An arginine stands among the helices that form the binding site on the target, a tubulin-specific chaperone A-like protein from Bilateria. Lysines and small hydrophobic residues lie to one side of it, and tyrosines and glutamates to the other.

The target sequence is: MADGDTSACAPAVDKDLLKSIKIKSGVVKRVHKEGQYYVKEAEKLKQKVVKMKEDGADEYDVRKQEEVAQESESMIPDSERRLKVAIEDLKNVLSGVSDSDTATRETSEYKTAIEVLDAATQSAS

The starting design, a 91-residue minibinder, is: GRDDREEYRRELEAPLDRLERRVRRYGAPSPPFIATFDDVLEELAEITDSERLRRRIRALRKASNDRLKRRDVGSWLWLIKEAQRVVREFV

Modelled complex:
């Protein structure tokens, strides 16, 4: 009979560290997604302004639409800046995890952080 | 650290504040911004240790989701204000 004991290994993992990893990876994930939203929105809004002008829309309405488009445009470089900071913060926390700290590295928090970092780094380059 | 929590709160507040400004000025928010609103709430629910806060977030996500997305300006302002309160209570 195979006696491979599957007893749960409950290694002591620093809960404050896991919380920090979870928070910082959450910020990376959200800011990365926000940047993608703003790029798409800005393009759509700029096209809408062009069409409104071609259609002879009221100047007040065009100006208001331009303000919306401009706000979205301004959020792109802001989100890129915030993403770079968030990536650095996550990398710093992860760098504190020893290669031999298998318990931390097997947590869902750590694995998610690596996935999020990989995804965000692809977009940021 | 203390700086991490304050920075995190600011990162969550920014999209909510922008959504509020847009709703007050232009009415119903655009779909990408509604998605960002939901993302803020989902993220906070995953991070908070407070069961009470998690229940509030779940209720807000339900209220903002599905066929109710075309709510009037007043309803959206209420949702945004509640989300802002939730973010403030986290920190």
């Amino acid at each position: 009979m195979a006696d491979g004991d599957t007893s749960a290994c409950a290694p002591a993992v620093d809960k404050d560290l896991l919380k920090s990893i979870k928070i910082k990876s959450g910020v990376v994930k959200r800011v990365h997604k926000e940047g993608q939203y703003y790029v798409k929105e800005a393009e759509k809004l700029k096209q809408k302004v062009v069409k409104m002008k071609e259609d002879g829309a009221d100047e007040y309405d065009v100006r208001k639409q331009e303000e919306v488009a401009q706000e979205s445009e301004s959020m792109i470089p802001d989100s890129e800046r915030r993403l770079k900071v968030a990536i650095e913060d996550l990398k710093n926390v992860l760098s504190g995890v020893s290669d031999s700290d298998t318990a931390t590295r097997e947590t869902s928090e750590y694995k998610t952080a690596i996935e999020v970092l990989d995804a965000a780094t692809q977009s940021a380059s | 650290g203390r700086d991490d929590r304050e920075e995190y709160r600011r990162e969550l507040e920014a999209p909510l504040d922008r959504l509020e400004r847009r709703v007050r000025r232009y009415g119903a928010p655009s779909p990408p911004f509604i998605a960002t609103f939901d993302d803020v709430l989902e993220e906070l629910a995953e991070i908070t240790d407070s069961e009470r806060l998690r229940r509030r977030i779940r209720a807000l996500r339900k209220a903002s989701n599905d066929r109710l997305k075309r709510r009037d300006v007043g309803s959206w302002l209420w949702l945004i204000k509640e989300a802002q309160r939730v973010v403030r209570e986290f920190v």

That arginine is Arg30, and the binder meets the surface around it mainly with its first two helices. Each step makes a substitution in the parent sequence, meaning the best design up to that point. All structures and binding effects described here, however plausible, are computed predictions and have not been measured.

## Step 1: E43R

The first change is E43R, in helix 2, where the binder's glutamate lies against target Gly26 and Arg30 and forms a salt bridge with the latter. The predicted outcome for binding is a steep decline. The variant cannot be placed reliably on the target, probably because an attraction to Arg30 has become a repulsion. Glu43 stays.

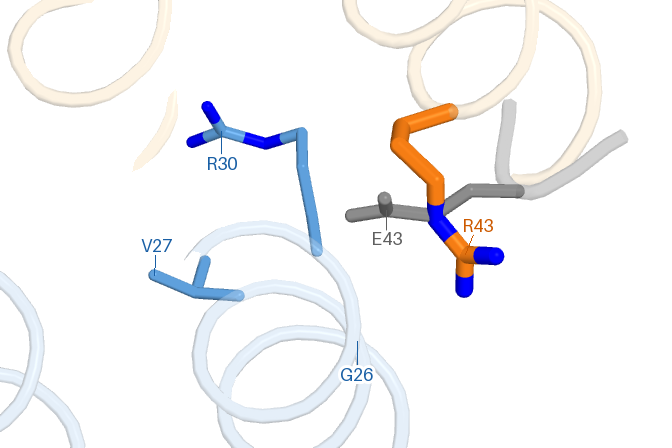
E43R is shown near Gly26, Val27 and Arg30, with the old side chain in gray, the new one in orange and target residues in blue. Throughout, dashed lines are the polar contacts of just the one model drawn; the text follows the consensus of the predictions, so the two can differ.

## Step 2: R22D

Binder Arg22, in helix 1, forms salt bridges with target Glu41 and Glu71 and a hydrogen bond with Ser72. R22D yields what is predicted to be a looser binder, and is set aside. The aspartate finds no lasting partner, and binder Arg25 switches from target Glu67 to Glu71. A short, negative side chain seems poorly suited to this acidic patch.

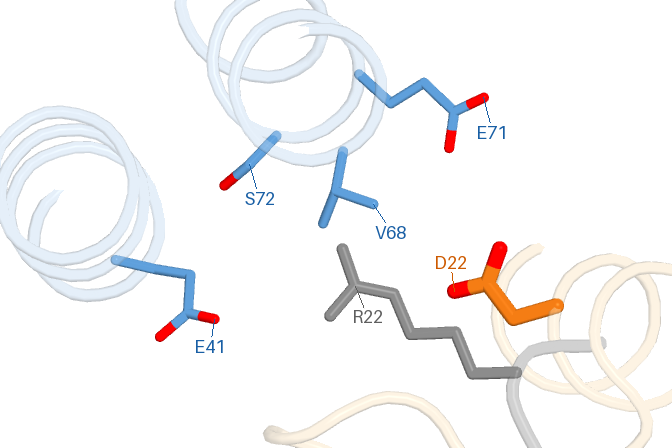
R22D is shown with target Glu41, Val68, Glu71 and Ser72.

## Step 3: E43F

E43F puts an aromatic ring in place of the glutamate paired with target Arg30. This variant is predicted to bind less tightly than the parent sequence, and is dropped. The phenylalanine rests against Gly26, Val27 and Arg30 of the target, but this packing apparently cannot make up for the missing salt bridge.

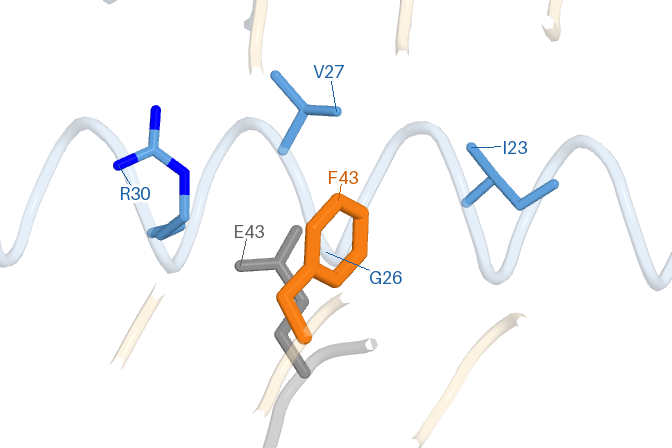
E43F is shown with target Ile23, Gly26, Val27 and Arg30.

## Step 4: E43V

E43V replaces the same glutamate, next to target Gly26 and Arg30, with a small branched side chain. It makes predicted binding weaker and is not kept. The valine touches target Ile23 instead, and the binder shifts on the surface, with its Tyr8 leaving target Val27 and reaching Ser20. This suggests that the glutamate helps hold the binder in register.

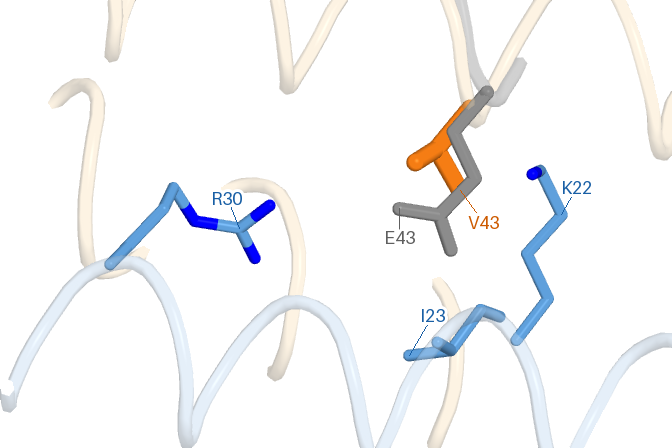
E43V is shown with target Lys22, Ile23 and Arg30, with the old binder laid onto the new pose.

## Step 5: R21N

Binder Arg21, in helix 1, has no persistent contact with the target. Should the binder carry R21N, its affinity is expected to hold roughly steady. The asparagine also finds no partner, which likely explains the indifference, although binder Thr36 loses touch with target Glu34. The parent sequence is unchanged.

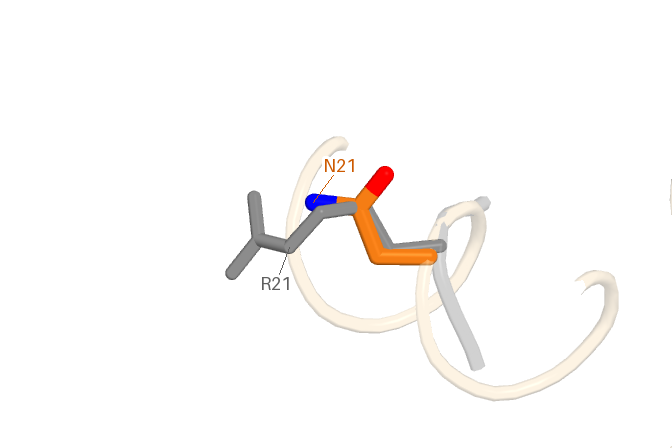
R21N is shown with the old binder laid onto the new pose and no target residue near enough to draw.

## Step 6: R25H

The next change is R25H, which removes a helix 1 arginine that pairs with target Glu67. The predicted outcome is essentially no change, so Arg25 remains. The histidine makes no stable contact, but neighbouring binder Tyr26 gains packing and a hydrogen bond with target Glu71, which may offset the lost salt bridge.

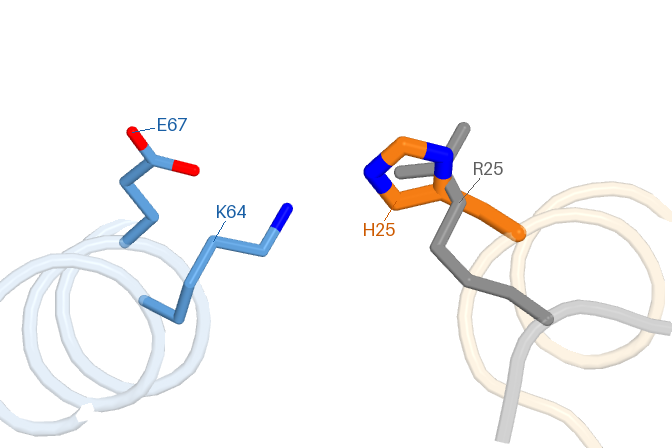
R25H is shown with target Lys64 and Glu67.

## Step 7: Y26W

Binder Tyr26, in helix 1, leans against target Val68. Y26W yields a tighter binder in the prediction and becomes the parent sequence. The tryptophan keeps the Val68 contact, extends to target Lys64 and Glu67, and hydrogen bonds to Glu71. Its larger ring system probably covers more of the helix surface while still offering a hydrogen-bond donor.

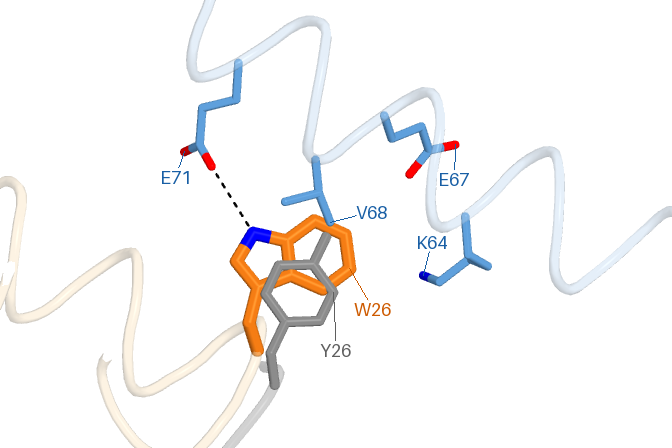
Y26W is shown with target Lys64, Glu67, Val68 and Glu71.

## Step 8: E43K

E43K places lysine where the binder's glutamate meets target Gly26 and Arg30. The variant is predicted to bind far less tightly than the parent sequence, and is rejected. No dependable bound arrangement emerges. Since lysine behaves as arginine did, the likely cause is their shared positive charge facing Arg30.

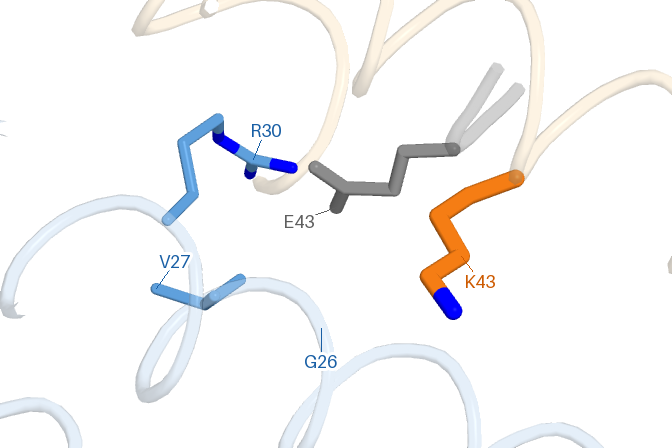
E43K is shown with target Gly26, Val27 and Arg30.

## Step 9: E43R with Trp26 present

E43R is now applied to the parent sequence containing Trp26, again replacing the salt-bridge partner of target Arg30. It makes predicted binding much weaker and is discarded. The binder once more has no well-defined placement, so the tryptophan's contacts do not appear to compensate for a charge reversal here.

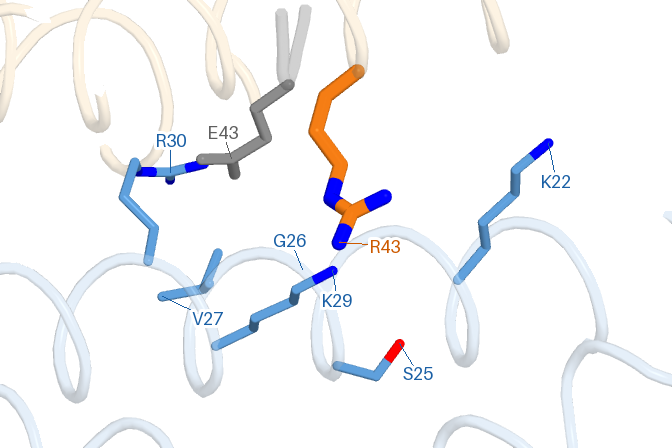
E43R is shown with target Lys22, Ser25, Gly26, Val27, Lys29 and Arg30.

## Step 10: R25W

Binder Arg25 still pairs with target Glu67. Should the binder carry R25W, its affinity is expected to fall, so the arginine stays. The tryptophan makes no lasting contact. Losing the salt bridge cannot be the whole explanation, since histidine lost it too, but this time no new contact appears elsewhere.

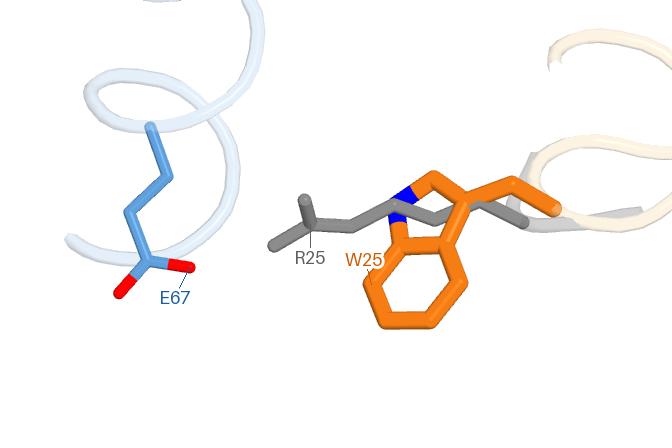
R25W is shown with target Glu67.

## Step 11: Y8H

Another change in helix 1 is Y8H, where the binder's tyrosine covers target Ile23 and Val27. The predicted outcome for binding is a decline, and Tyr8 is retained. The histidine reaches only Ile23. Its smaller, more polar ring is probably a poorer cover for this hydrophobic patch.

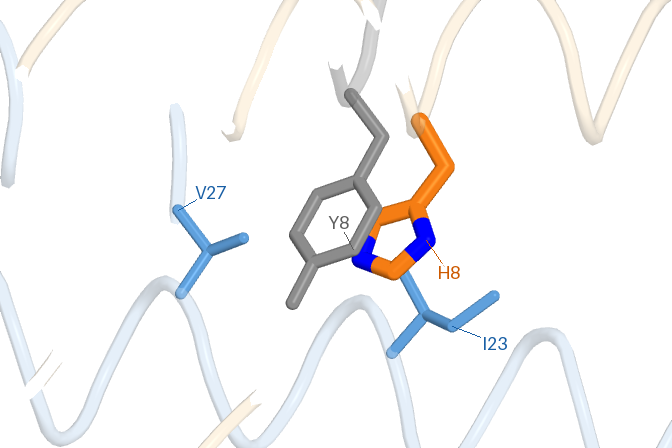
Y8H is shown with target Ile23 and Val27.

## Step 12: I47E

Binder Ile47, in helix 2, rests against target Lys22 and Ile23 and makes a backbone hydrogen bond with Lys19. I47E yields a looser binder in the prediction and is not adopted. The glutamate forms a salt bridge with Lys22 but gives up Ile23 and Lys19, while the binder's Tyr8 and Glu43 also lose packing. Hydrophobic contact seems to be worth more here than a new charge pair.

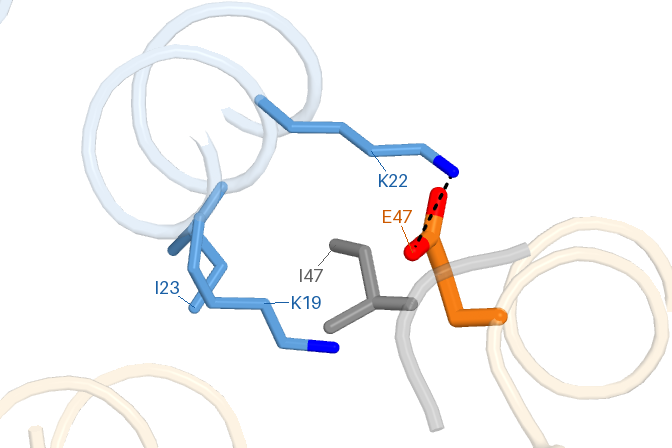
I47E is shown with target Lys19, Lys22 and Ile23.

## Step 13: R5D

R5D alters a helix 1 arginine that sits close to the like charge of target Lys19. The variant is predicted to bind more tightly than the parent sequence, and takes its place. The aspartate forms a salt bridge with Lys19, which releases binder Asp49 and the backbone of Ile47. Turning a repulsion into an attraction probably outweighs those losses.

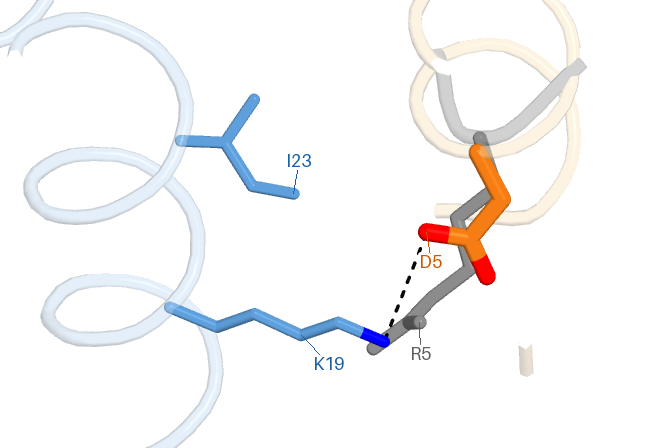
R5D is shown with target Lys19 and Ile23.

## Step 14: E43D

E43D keeps the charge but shortens the side chain that lies along target Gly26 and Arg30. It makes predicted binding weaker, and Glu43 stays. The aspartate preserves the salt bridge but loses the packing, and binder Glu11 loses its own salt bridge with Arg30. The position therefore appears to need glutamate's length as well as its charge.

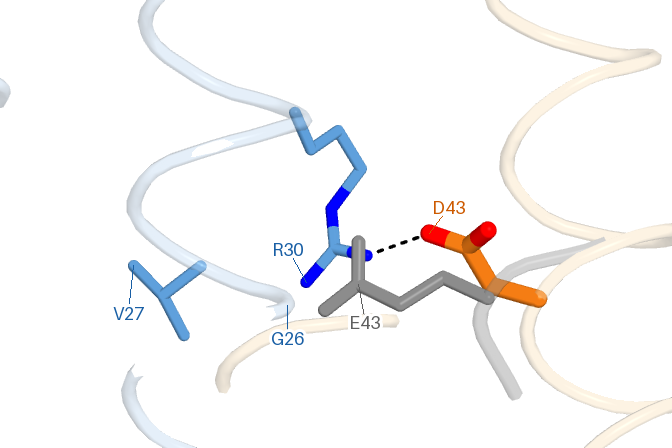
E43D is shown with target Gly26, Val27 and Arg30.

## Step 15: R25Y

R25Y exchanges the arginine paired with target Glu67 for tyrosine. Should the binder carry it, affinity is expected to fall, and it is not carried forward. The tyrosine has no stable partner, and binder Glu11 loses contact with target Val27 and Arg30. The contacts do not fully explain why both large aromatic residues fare worse than histidine.

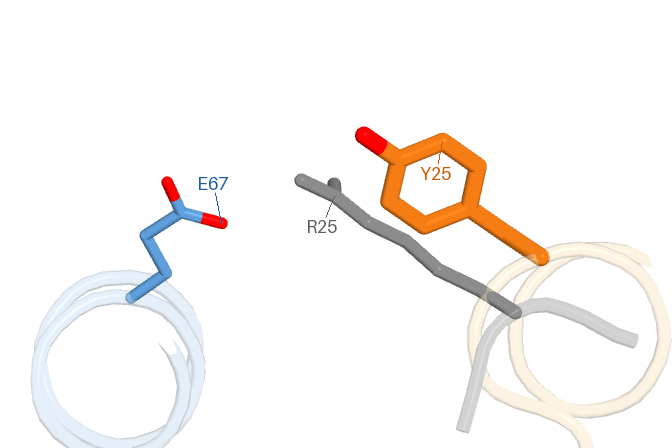
R25Y is shown with target Glu67.

## Step 16: P32V

A change is made in helix 2, P32V, where the binder's proline touches target Tyr37 and Glu41. The predicted outcome for binding is an improvement, and the valine joins the parent sequence. It keeps both contacts and adds target Tyr38, which binder Phe33 no longer touches, while binder Asp39 settles against Tyr37. The branched side chain may fit the pair of tyrosines better than the proline ring does.

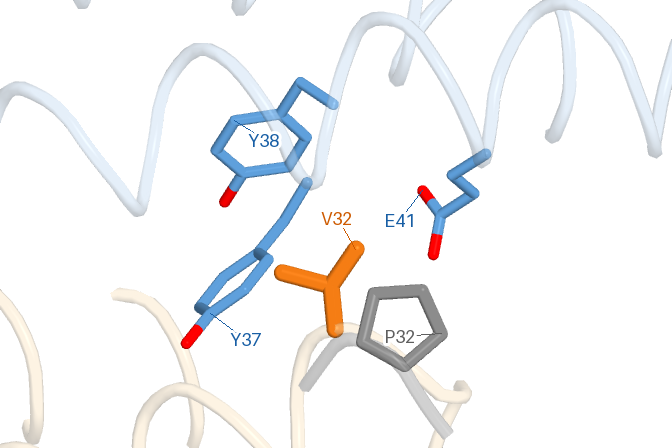
P32V is shown with target Tyr37, Tyr38 and Glu41.

## Step 17: F90L

Binder Phe90, in the terminal loop, lies against target Lys19. F90L yields what is expected to be a looser binder, so the phenylalanine remains. The leucine has no lasting contact, though binder Glu11 gains a salt bridge with target Arg82. The aromatic ring may offer the lysine a broad surface that leucine cannot match.

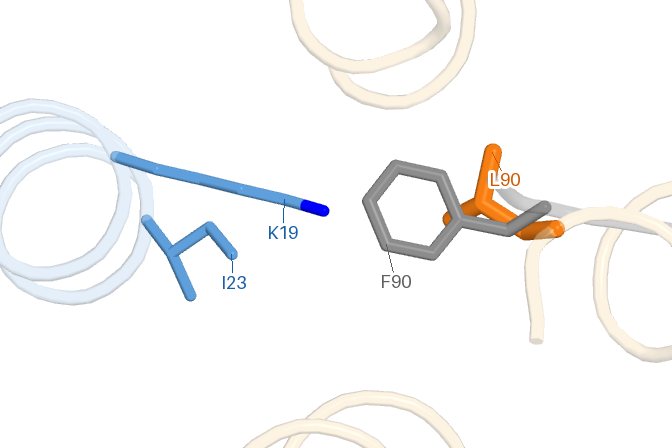
F90L is shown with target Lys19 and Ile23.

## Step 18: R22N

R22N puts a neutral amide in place of the arginine that engages target Glu41, Glu71 and Ser72. The variant is predicted to bind less tightly than the parent sequence, and is set aside. The asparagine only grazes Glu71. Together with the aspartate result, this suggests that the position needs a long, positive side chain, and that merely avoiding negative charge is not enough.

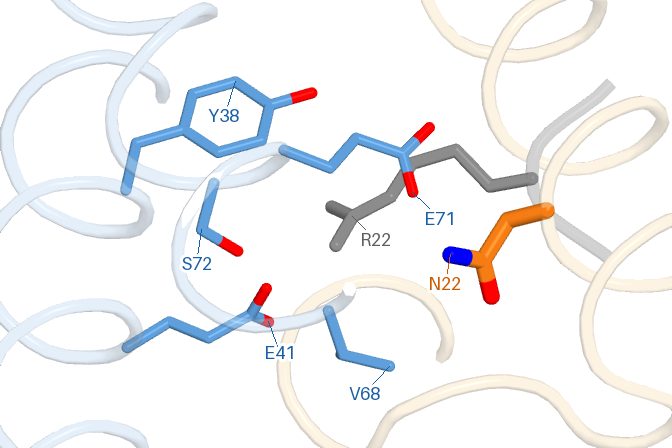
R22N is shown with target Tyr38, Glu41, Val68, Glu71 and Ser72.

## What the target wants from a binder

The best design combines R5D, Y26W and P32V. It is predicted to bind far better than the starting design, with a confidently modelled interface.

Its sequence is: GRDDDEEYRRELEAPLDRLERRVRRWGAPSPVFIATFDDVLEELAEITDSERLRRRIRALRKASNDRLKRRDVGSWLWLIKEAQRVVREFV

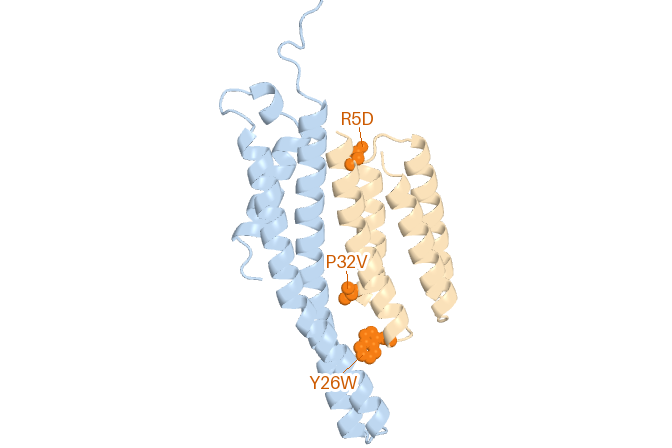
The final complex is shown with the target in pale blue, the binder in pale orange and the side chains that differ from the start as orange spheres.

The predictions favor a binder that complements both charged regions of the site. On the basic side, they favor glutamate at binder position 43 against target Arg30, and aspartate at position 5 against Lys19. On the acidic side, they favor arginine at position 22, reaching Glu41, Glu71 and Ser72.

Around these charge pairs, the predictions favor side chains that cover the target's nonpolar surface. The binder's Tyr8 lies over Ile23 and Val27, Ile47 against Lys22 and Ile23, and Phe90 against Lys19. Tryptophan suits position 26, over Val68 and within hydrogen-bonding reach of Glu71, and valine suits position 32, beside Tyr37 and Tyr38. Position 21 tolerates asparagine, and position 25 tolerates histidine.

Above all, the predictions argue against positive charge at binder position 43, where neutral or shorter replacements also cost modelled affinity. They likewise disfavor short polar residues at 22, large aromatic residues at 25, a smaller side chain at 8 or 90, and trading the hydrophobic contact at 47 for a salt bridge.